# Shaping a helical minibinder against a Fremauxvirus nuclease

This site on a Fremauxvirus nuclease poses a mixed chemical problem: greasy strands lie beside an aromatic-rich helix and loops bearing polar groups. A binder has to cover the hydrophobic surface without leaving those polar groups buried and unpaired.

Target sequence: MIENKWVTKVLKPRLKHMFPGCIIMKNDPNDNQGIPDITVVWGGTVAMLEAKKKATAKRQPNQEWYIDHCKHDLSIFAEVVYPENLDEVMDDLYDYFYH

Starting minibinder, 94 residues: SEEEELERAVRELERRAEALRRYVERNPGASLELRRLLANYEIFLRAYRASARYIRESDDEEERRRLIRLFYHYARILLQVFEIVEERVRRAQQ

Backbone model:
């Protein structure tokens, strides 16, 4: 699968800088649409991110259901991230990983 | 079936978590990363058990499939993480 350039050139480097030694995994492309496609593990704690090229990018079917279920049933961080909210999401993710 | 794949993944995860728990018990200095991974497994297992009754009994096929796929996805992630963390521990001991 071809990753978009924003993920490889901006998001992943930012994650590696903020969370040294983190594991970044990509979801199987055959999974149900809407499950966040990026998994970040740091210090044994799991977070999930759905990367979009911009704030107005089309949302996947069931995306909100999956994000809510991750948060409320699995107690894991799950958010949609795009260039415009990157700083906010990274701040929130920092608080999550350090709590 | 997807349900069978999930059940197999959960059983394997149970085996990996049991092995990790025994390692942590034998090694009082085991890293925080290992203890947090074990805690995440326990959260997963509790959520899975709470959802399993609904999955078996629900008439809403689409929601059942979404739950099965989500739990399977997360179980696979945890299995991969266990593998990576176990390898890191092994290398650190050499």
């Amino acid at each position: 699968m071809i990753e978009n350039k924003w993920v490889t050139k901006v998001l992943k480097p930012r994650l590696k800088h903020m969370f040294p030694g983190c594991i970044i995994m990509k979801n199987d492309p055959n999974d149900n649409q809407g499950i966040p496609d990026i998994t970040v593990v740091w210090g044994g704690t799991v977070a999930m991110l759905e990367a979009k090229k911009k704030a107005t990018a089309k949302r996947q079917p069931n995306q909100e259901w999956y994000i809510d279920h991750c948060k409320h049933d699995l107690s894991i961080f799950a958010e949609v991230v795009y260039p415009e909210n990157l700083d906010e999401v990274m701040d929130d993710l920092y608080d999550y990983f350090y709590h | 079936s997807e349900e069978e794949e999930l059940e197999r993944a959960v059983r394997e995860l149970e085996r990996r978590a049991e092995a990790l728990r025994r390692y942590v018990e034998r090694n009082p200095g085991a890293s925080l990363e290992l203890r947090r991974l074990l805690a995440n497994y326990e959260i997963f297992l509790r959520a899975y058990r709470a959802s399993a009754r609904y999955i078996r009994e629900s008439d809403d096929e689409e929601e059942r499939r979404r739950l099965i796929r989500l739990f399977y996805h997360y179980a696979r992630i945890l299995l991969q993480v266990f593998e990576i963390v176990e390898e890191r521990v092994r290398r650190a001991q050499q």

All structures and outcomes here are computed predictions, and none has been confirmed by experiment. Each mutant is made from the current lead, the best design so far, and compared with it; changes always name binder residues.

## L20→V, R66→K, Q80→E and V81→L

The mutant combining L20→V, R66→K, Q80→E and V81→L is predicted to bind better than the starting design and becomes the current lead. The longer L81 keeps target V41 and also reaches I23 and M25. Binder K66 stays against target N62, W65 and Y66 but loses arginine's hydrogen bond to N62. Binder E80 still meets target M25, and position 20 has no steady contact. Wider hydrophobic coverage may help, although no change is isolated.

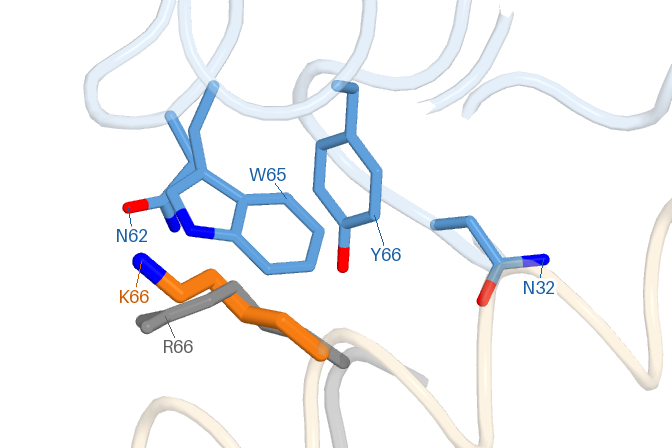
R66→K beside target N62, W65 and Y66, with the old side chain gray, the new one orange and target residues blue. The close-ups each come from a single predicted structure, whose polar contacts are dashed; a bond that most other predictions lack is treated as absent in the text.

## N40→S

In predicted binding, N40→S outperforms the current lead and is carried forward. Asparagine hydrogen-bonds to the backbone of target G44; serine nestles against G44 and T45 and bonds to the T45 backbone. The binder shifts, bringing its F44 onto target T39 and V46 while its L70 and F71 leave target L74. The shorter polar side chain plausibly lets the binder's second helix settle closer to the strands.

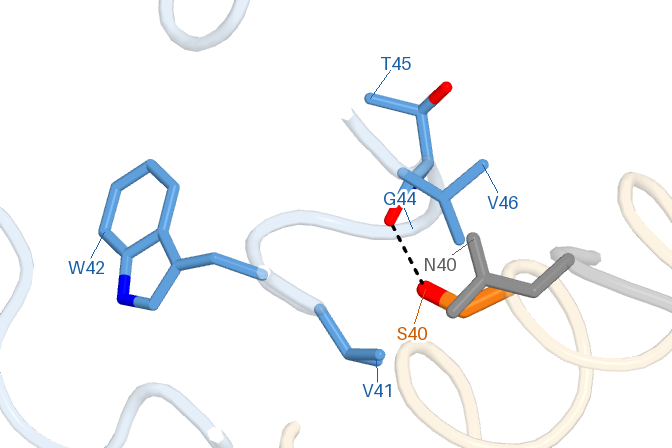
N40→S near target G44 and T45, with the old binder laid onto the new pose.

## I43→V and H73→V

Introducing I43→V and H73→V is expected to leave binding about the same, so the lead stands. Binder V43 rests on target T45, which isoleucine only grazes, and V73 keeps histidine's contacts with target N27 and I35. Those contacts apparently do not require an imidazole ring.

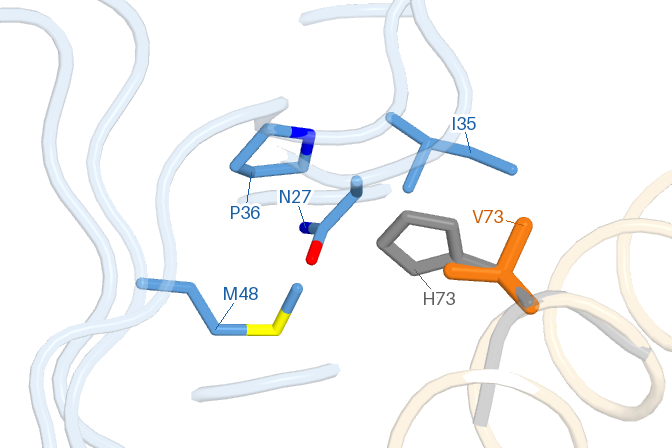
H73→V beside target N27, I35, P36 and M48.

## F44→Y and H73→Q

F44→Y with H73→Q renders the modelled binder far less sticky, and both are dropped. In the lead, F44 covers target T39 and V46, while H73 meets target N27 and I35. The mutant cannot be placed reliably, so its contacts are unknown. Burying tyrosine's hydroxyl could be costly, but glutamine may also contribute.

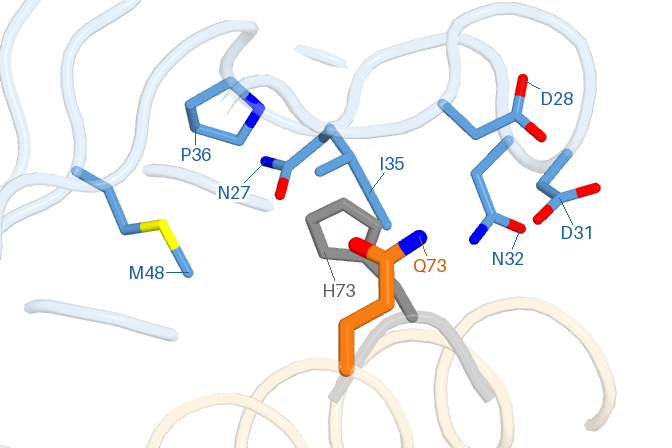
H73→Q with target N27, D31, I35 and M48.

## R69→N and H73→V

Under R69→N and H73→V, the computed interaction is essentially unaffected, and neither is kept. Binder R69 forms a salt bridge with target D31 and touches Q33, whereas asparagine merely brushes target I35 and Y66. Valine again preserves the contacts at position 73. The salt bridge seems dispensable, perhaps because water competes for these charges.

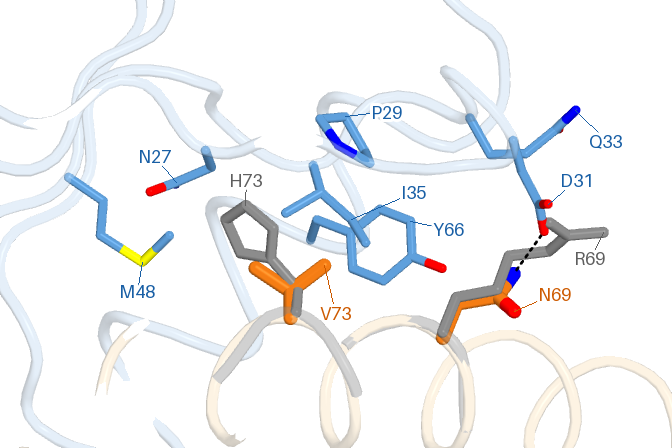
R69→N and H73→V among target N27, D31, Q33, I35 and Y66.

## I43→A and F44→L

With I43→A and F44→L, the binder is predicted to grip better, making this the current lead. Binder A43 sits against target T45, where isoleucine makes only glancing contact. Binder L44 keeps target V46 but gives up T39. Elsewhere, binder A47 reaches target I76, and binder R36 loosens from target G43 and G44. Together, the smaller side chains may let the helix lie more snugly.

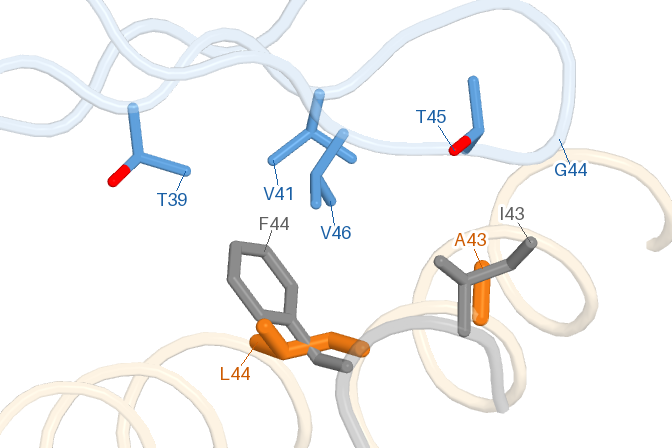
I43→A and F44→L facing target T39, T45 and V46.

## S40→N, S51→R, K66→R and L70→A

The mutant carrying S40→N, S51→R, K66→R and L70→A is predicted to bind far worse and is set aside. Binder S40 bonds to the backbones of target G44 and T45 in the lead; asparagine keeps only G44. Binder R51 gains a salt bridge to target D73, while R66 and A70 stay on the target helix. The binder shifts, and its A39, A43 and L44 lose their contacts, which may outweigh the new charge pair.

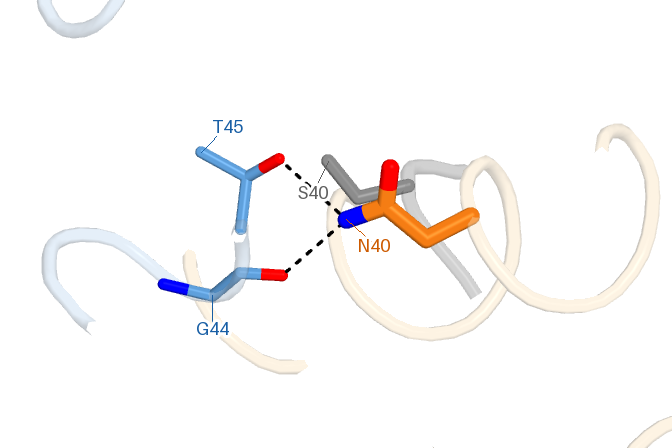
S40→N at target G44 and T45, with the old binder overlaid on the new pose.

## L81→M

Modelled binding for L81→M falls far below the current lead's, so leucine stays. Both side chains touch target V41, but the binder shifts: its A39 and S40 lose their packing against target G44, and the bond to the T45 backbone breaks. Long, unbranched methionine may seat the binder differently, though the local contact alone does not explain the loss.

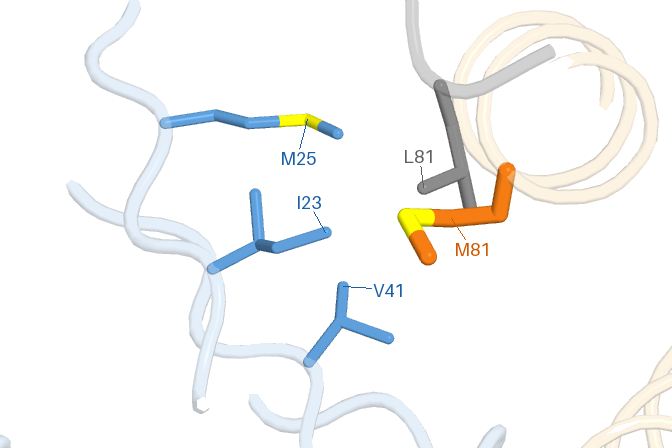
L81→M near target I23, M25 and V41.

## R36→M and L81→I

Introducing R36→M and L81→I leaves predicted binding intact, and the lead is unchanged. Binder M36 leans on target G43, which arginine only skims, and I81 adds target M25 to the V41 contact. Another branched hydrophobe thus seems acceptable at 81.

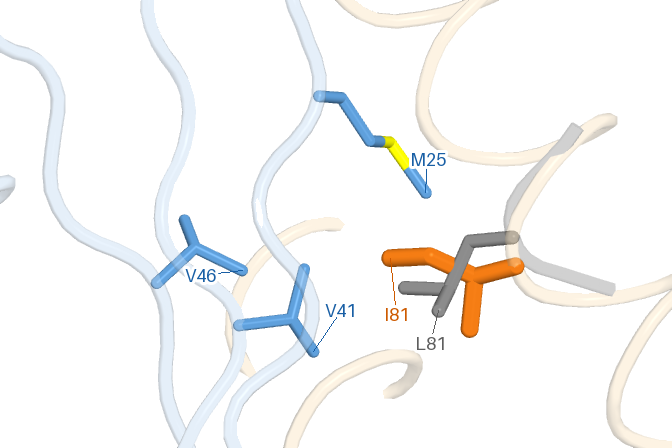
L81→I near target M25, V41 and V46.

## L37→M and R88→F

L37→M and R88→F make the modelled binder no more or less sticky, and neither is adopted. Both original residues lie at the fringe of target I23. Methionine now contacts it more fully, while phenylalanine finds no steady partner, so this edge appears to offer little.

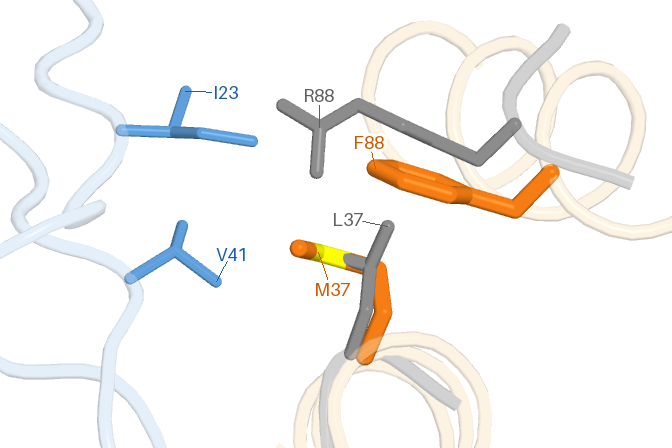
L37→M and R88→F with target I23 and V41.

## R36→S, L37→E, A39→Y and I77→L

With R36→S, L37→E, A39→Y and I77→L, the interaction is predicted to be about as favorable, and the lead holds. Binder S36 bonds to the backbone of target G44, and Y39 covers that glycine as alanine does. Binder E37 reaches target I23, and L77 adds target M25 to N27 and T39, while binder H73 loses N27. The added contacts bring no evident net gain.

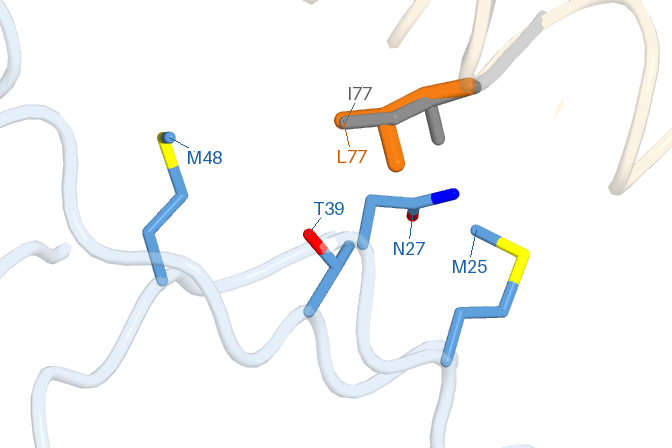
I77→L among target M25, N27, T39 and M48.

## Y54→L

With Y54→L, the binder's computed grip is about the same, and tyrosine is retained. Its ring lies against target H69, D73 and L74, which leucine scarcely reaches. This patch therefore seems to contribute little.

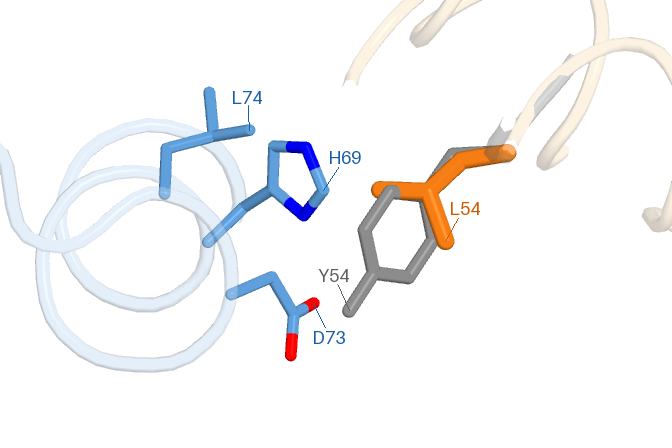
Y54→L opposite target H69, D73 and L74.

## Y74→W and L81→H

The Y74→W and L81→H mutant is expected to bind far worse and is discarded. In the lead, Y74 contacts target M48 and L74, and L81 contacts target V41. No dependable bound arrangement emerges for the mutant. Tryptophan may crowd its site, or polar histidine may suit the greasy strand poorly; the effects cannot be separated.

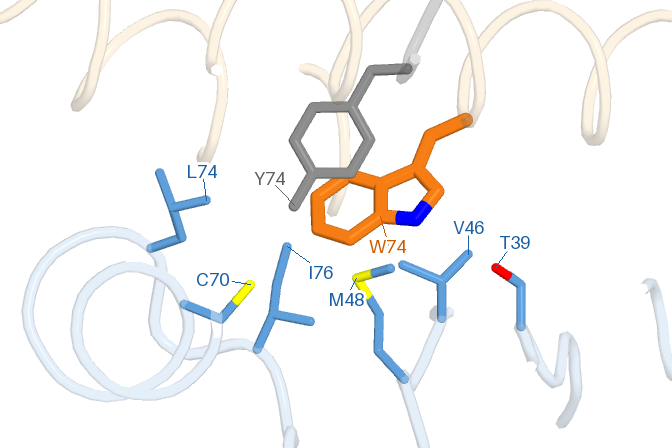
Y74→W with target V46, M48, L74 and I76.

## S51→R

In predicted binding, S51→R underperforms the current lead and is not kept. Serine hardly reaches target L74, whereas arginine forms a salt bridge with target D73. The binder shifts, however, and its S40 loses the bond to the target T45 backbone. Accommodating the long side chain plausibly costs more than the charge pair returns.

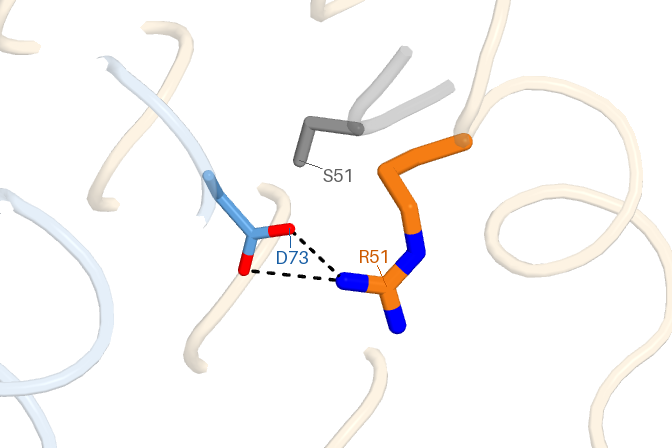
S51→R beside target D73, with the old binder laid onto the new pose.

## Y54→Q and E80→Q

Introducing Y54→Q and E80→Q leaves computed binding about level, so the lead stays. Binder Q54 trades the ring's packing for a hydrogen bond to target H69. Binder Q80, like glutamate, touches target M25 and bonds to N27, suggesting that a charge is unnecessary there.

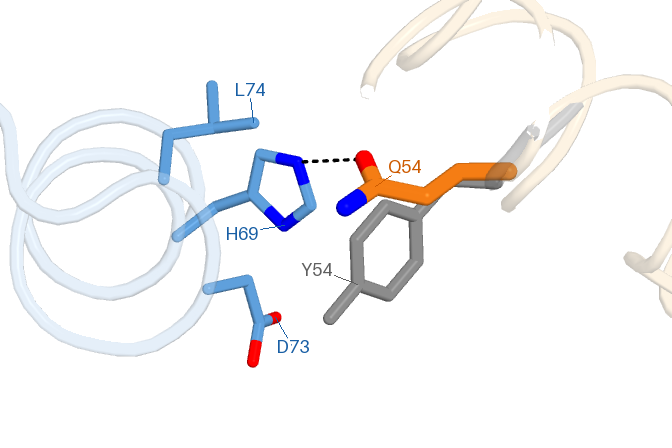
Y54→Q opposite target H69, D73 and L74.

## H73→Y

H73→Y leaves the modelled binder about as sticky as before, and histidine remains. Tyrosine keeps target N27 and I35, exchanges P29 for M48, and hydrogen-bonds to the backbones of target P36 and D37. These bonds may only repay the cost of displacing water.

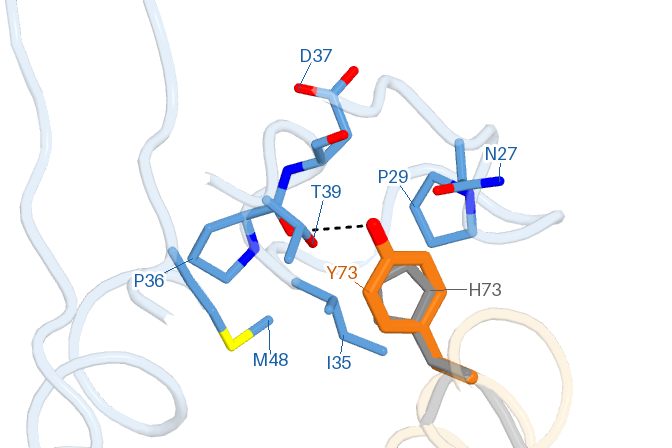
H73→Y among target N27, I35, P36, D37 and M48.

## S40→N, S51→H, K66→R and H73→F

Under S40→N, S51→H, K66→R and H73→F, the predicted interaction is strongly disfavored, and none is carried forward. Binder H51 bonds to target H69, R66 keeps lysine's contacts, and F73 swaps target P29 for M48. Binder N40 again lacks the bond to target T45, and binder A39 and A43 lose their footing. This fits a preference for serine at 40, without isolating it.

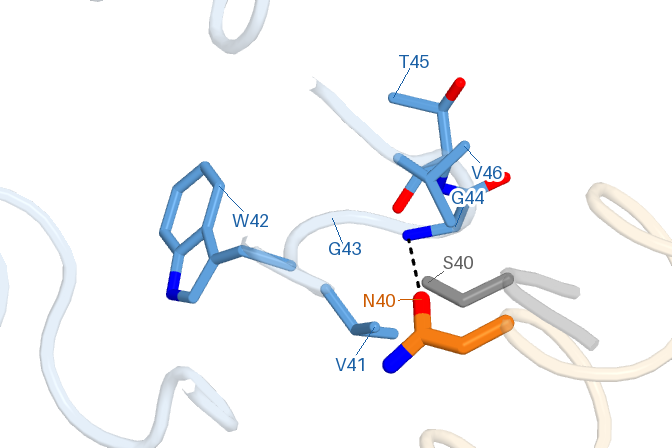
S40→N near target V41, W42, G44 and T45.

## K66→R, I77→M, E80→V and I84→H

With K66→R, I77→M, E80→V and I84→H, the binder is predicted to grip about the same, leaving the lead in place. Binder R66 and H84 keep their predecessors' partners, and M77 trades target T39 for M25. Binder V80 retains target M25 but cannot bond to N27. The salt bridge from binder R69 to target D31 also goes, again with no apparent net cost.

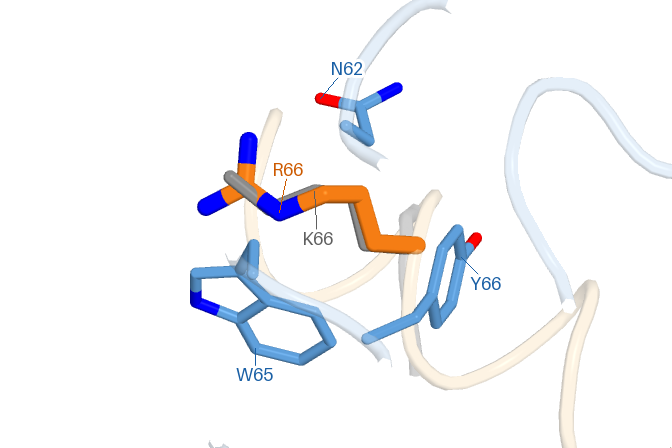
K66→R against target N62, W65 and Y66.

## What the predictions favor

The best design overall comes from the I43→A and F44→L mutant and also carries L20→V, N40→S, R66→K, Q80→E and V81→L. It is predicted to bind far better than the start, with a confidently modelled interface.

Final sequence: SEEEELERAVRELERRAEAVRRYVERNPGASLELRRLLASYEALLRAYRASARYIRESDDEEERRKLIRLFYHYARILLELFEIVEERVRRAQQ

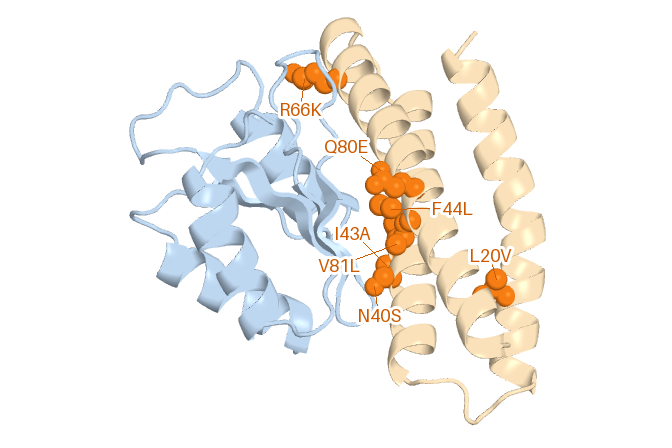
The final complex, with the target pale blue, the binder pale orange and side chains that differ from the start as orange spheres.

The predictions favor a compact face on the binder's second helix: serine at 40 to bond with the backbone of target G44 and T45, and alanine at 43 paired with leucine at 44 over target T45 and V46. On the third helix, they favor leucine or isoleucine at 81 against target V41. The best design also keeps Y74 on target M48 and L74, a hydrophobe at 77, and a long basic side chain at 66 along target W65 and Y66. Binder positions 54, 69, 73 and 80 appear more permissive.

The predictions argue against asparagine at 40, arginine at 51 and methionine at 81, as well as the pairs F44→Y with H73→Q and Y74→W with L81→H. Close seating on target G44 and T45 appears to matter more than extra salt bridges or hydrogen bonds elsewhere.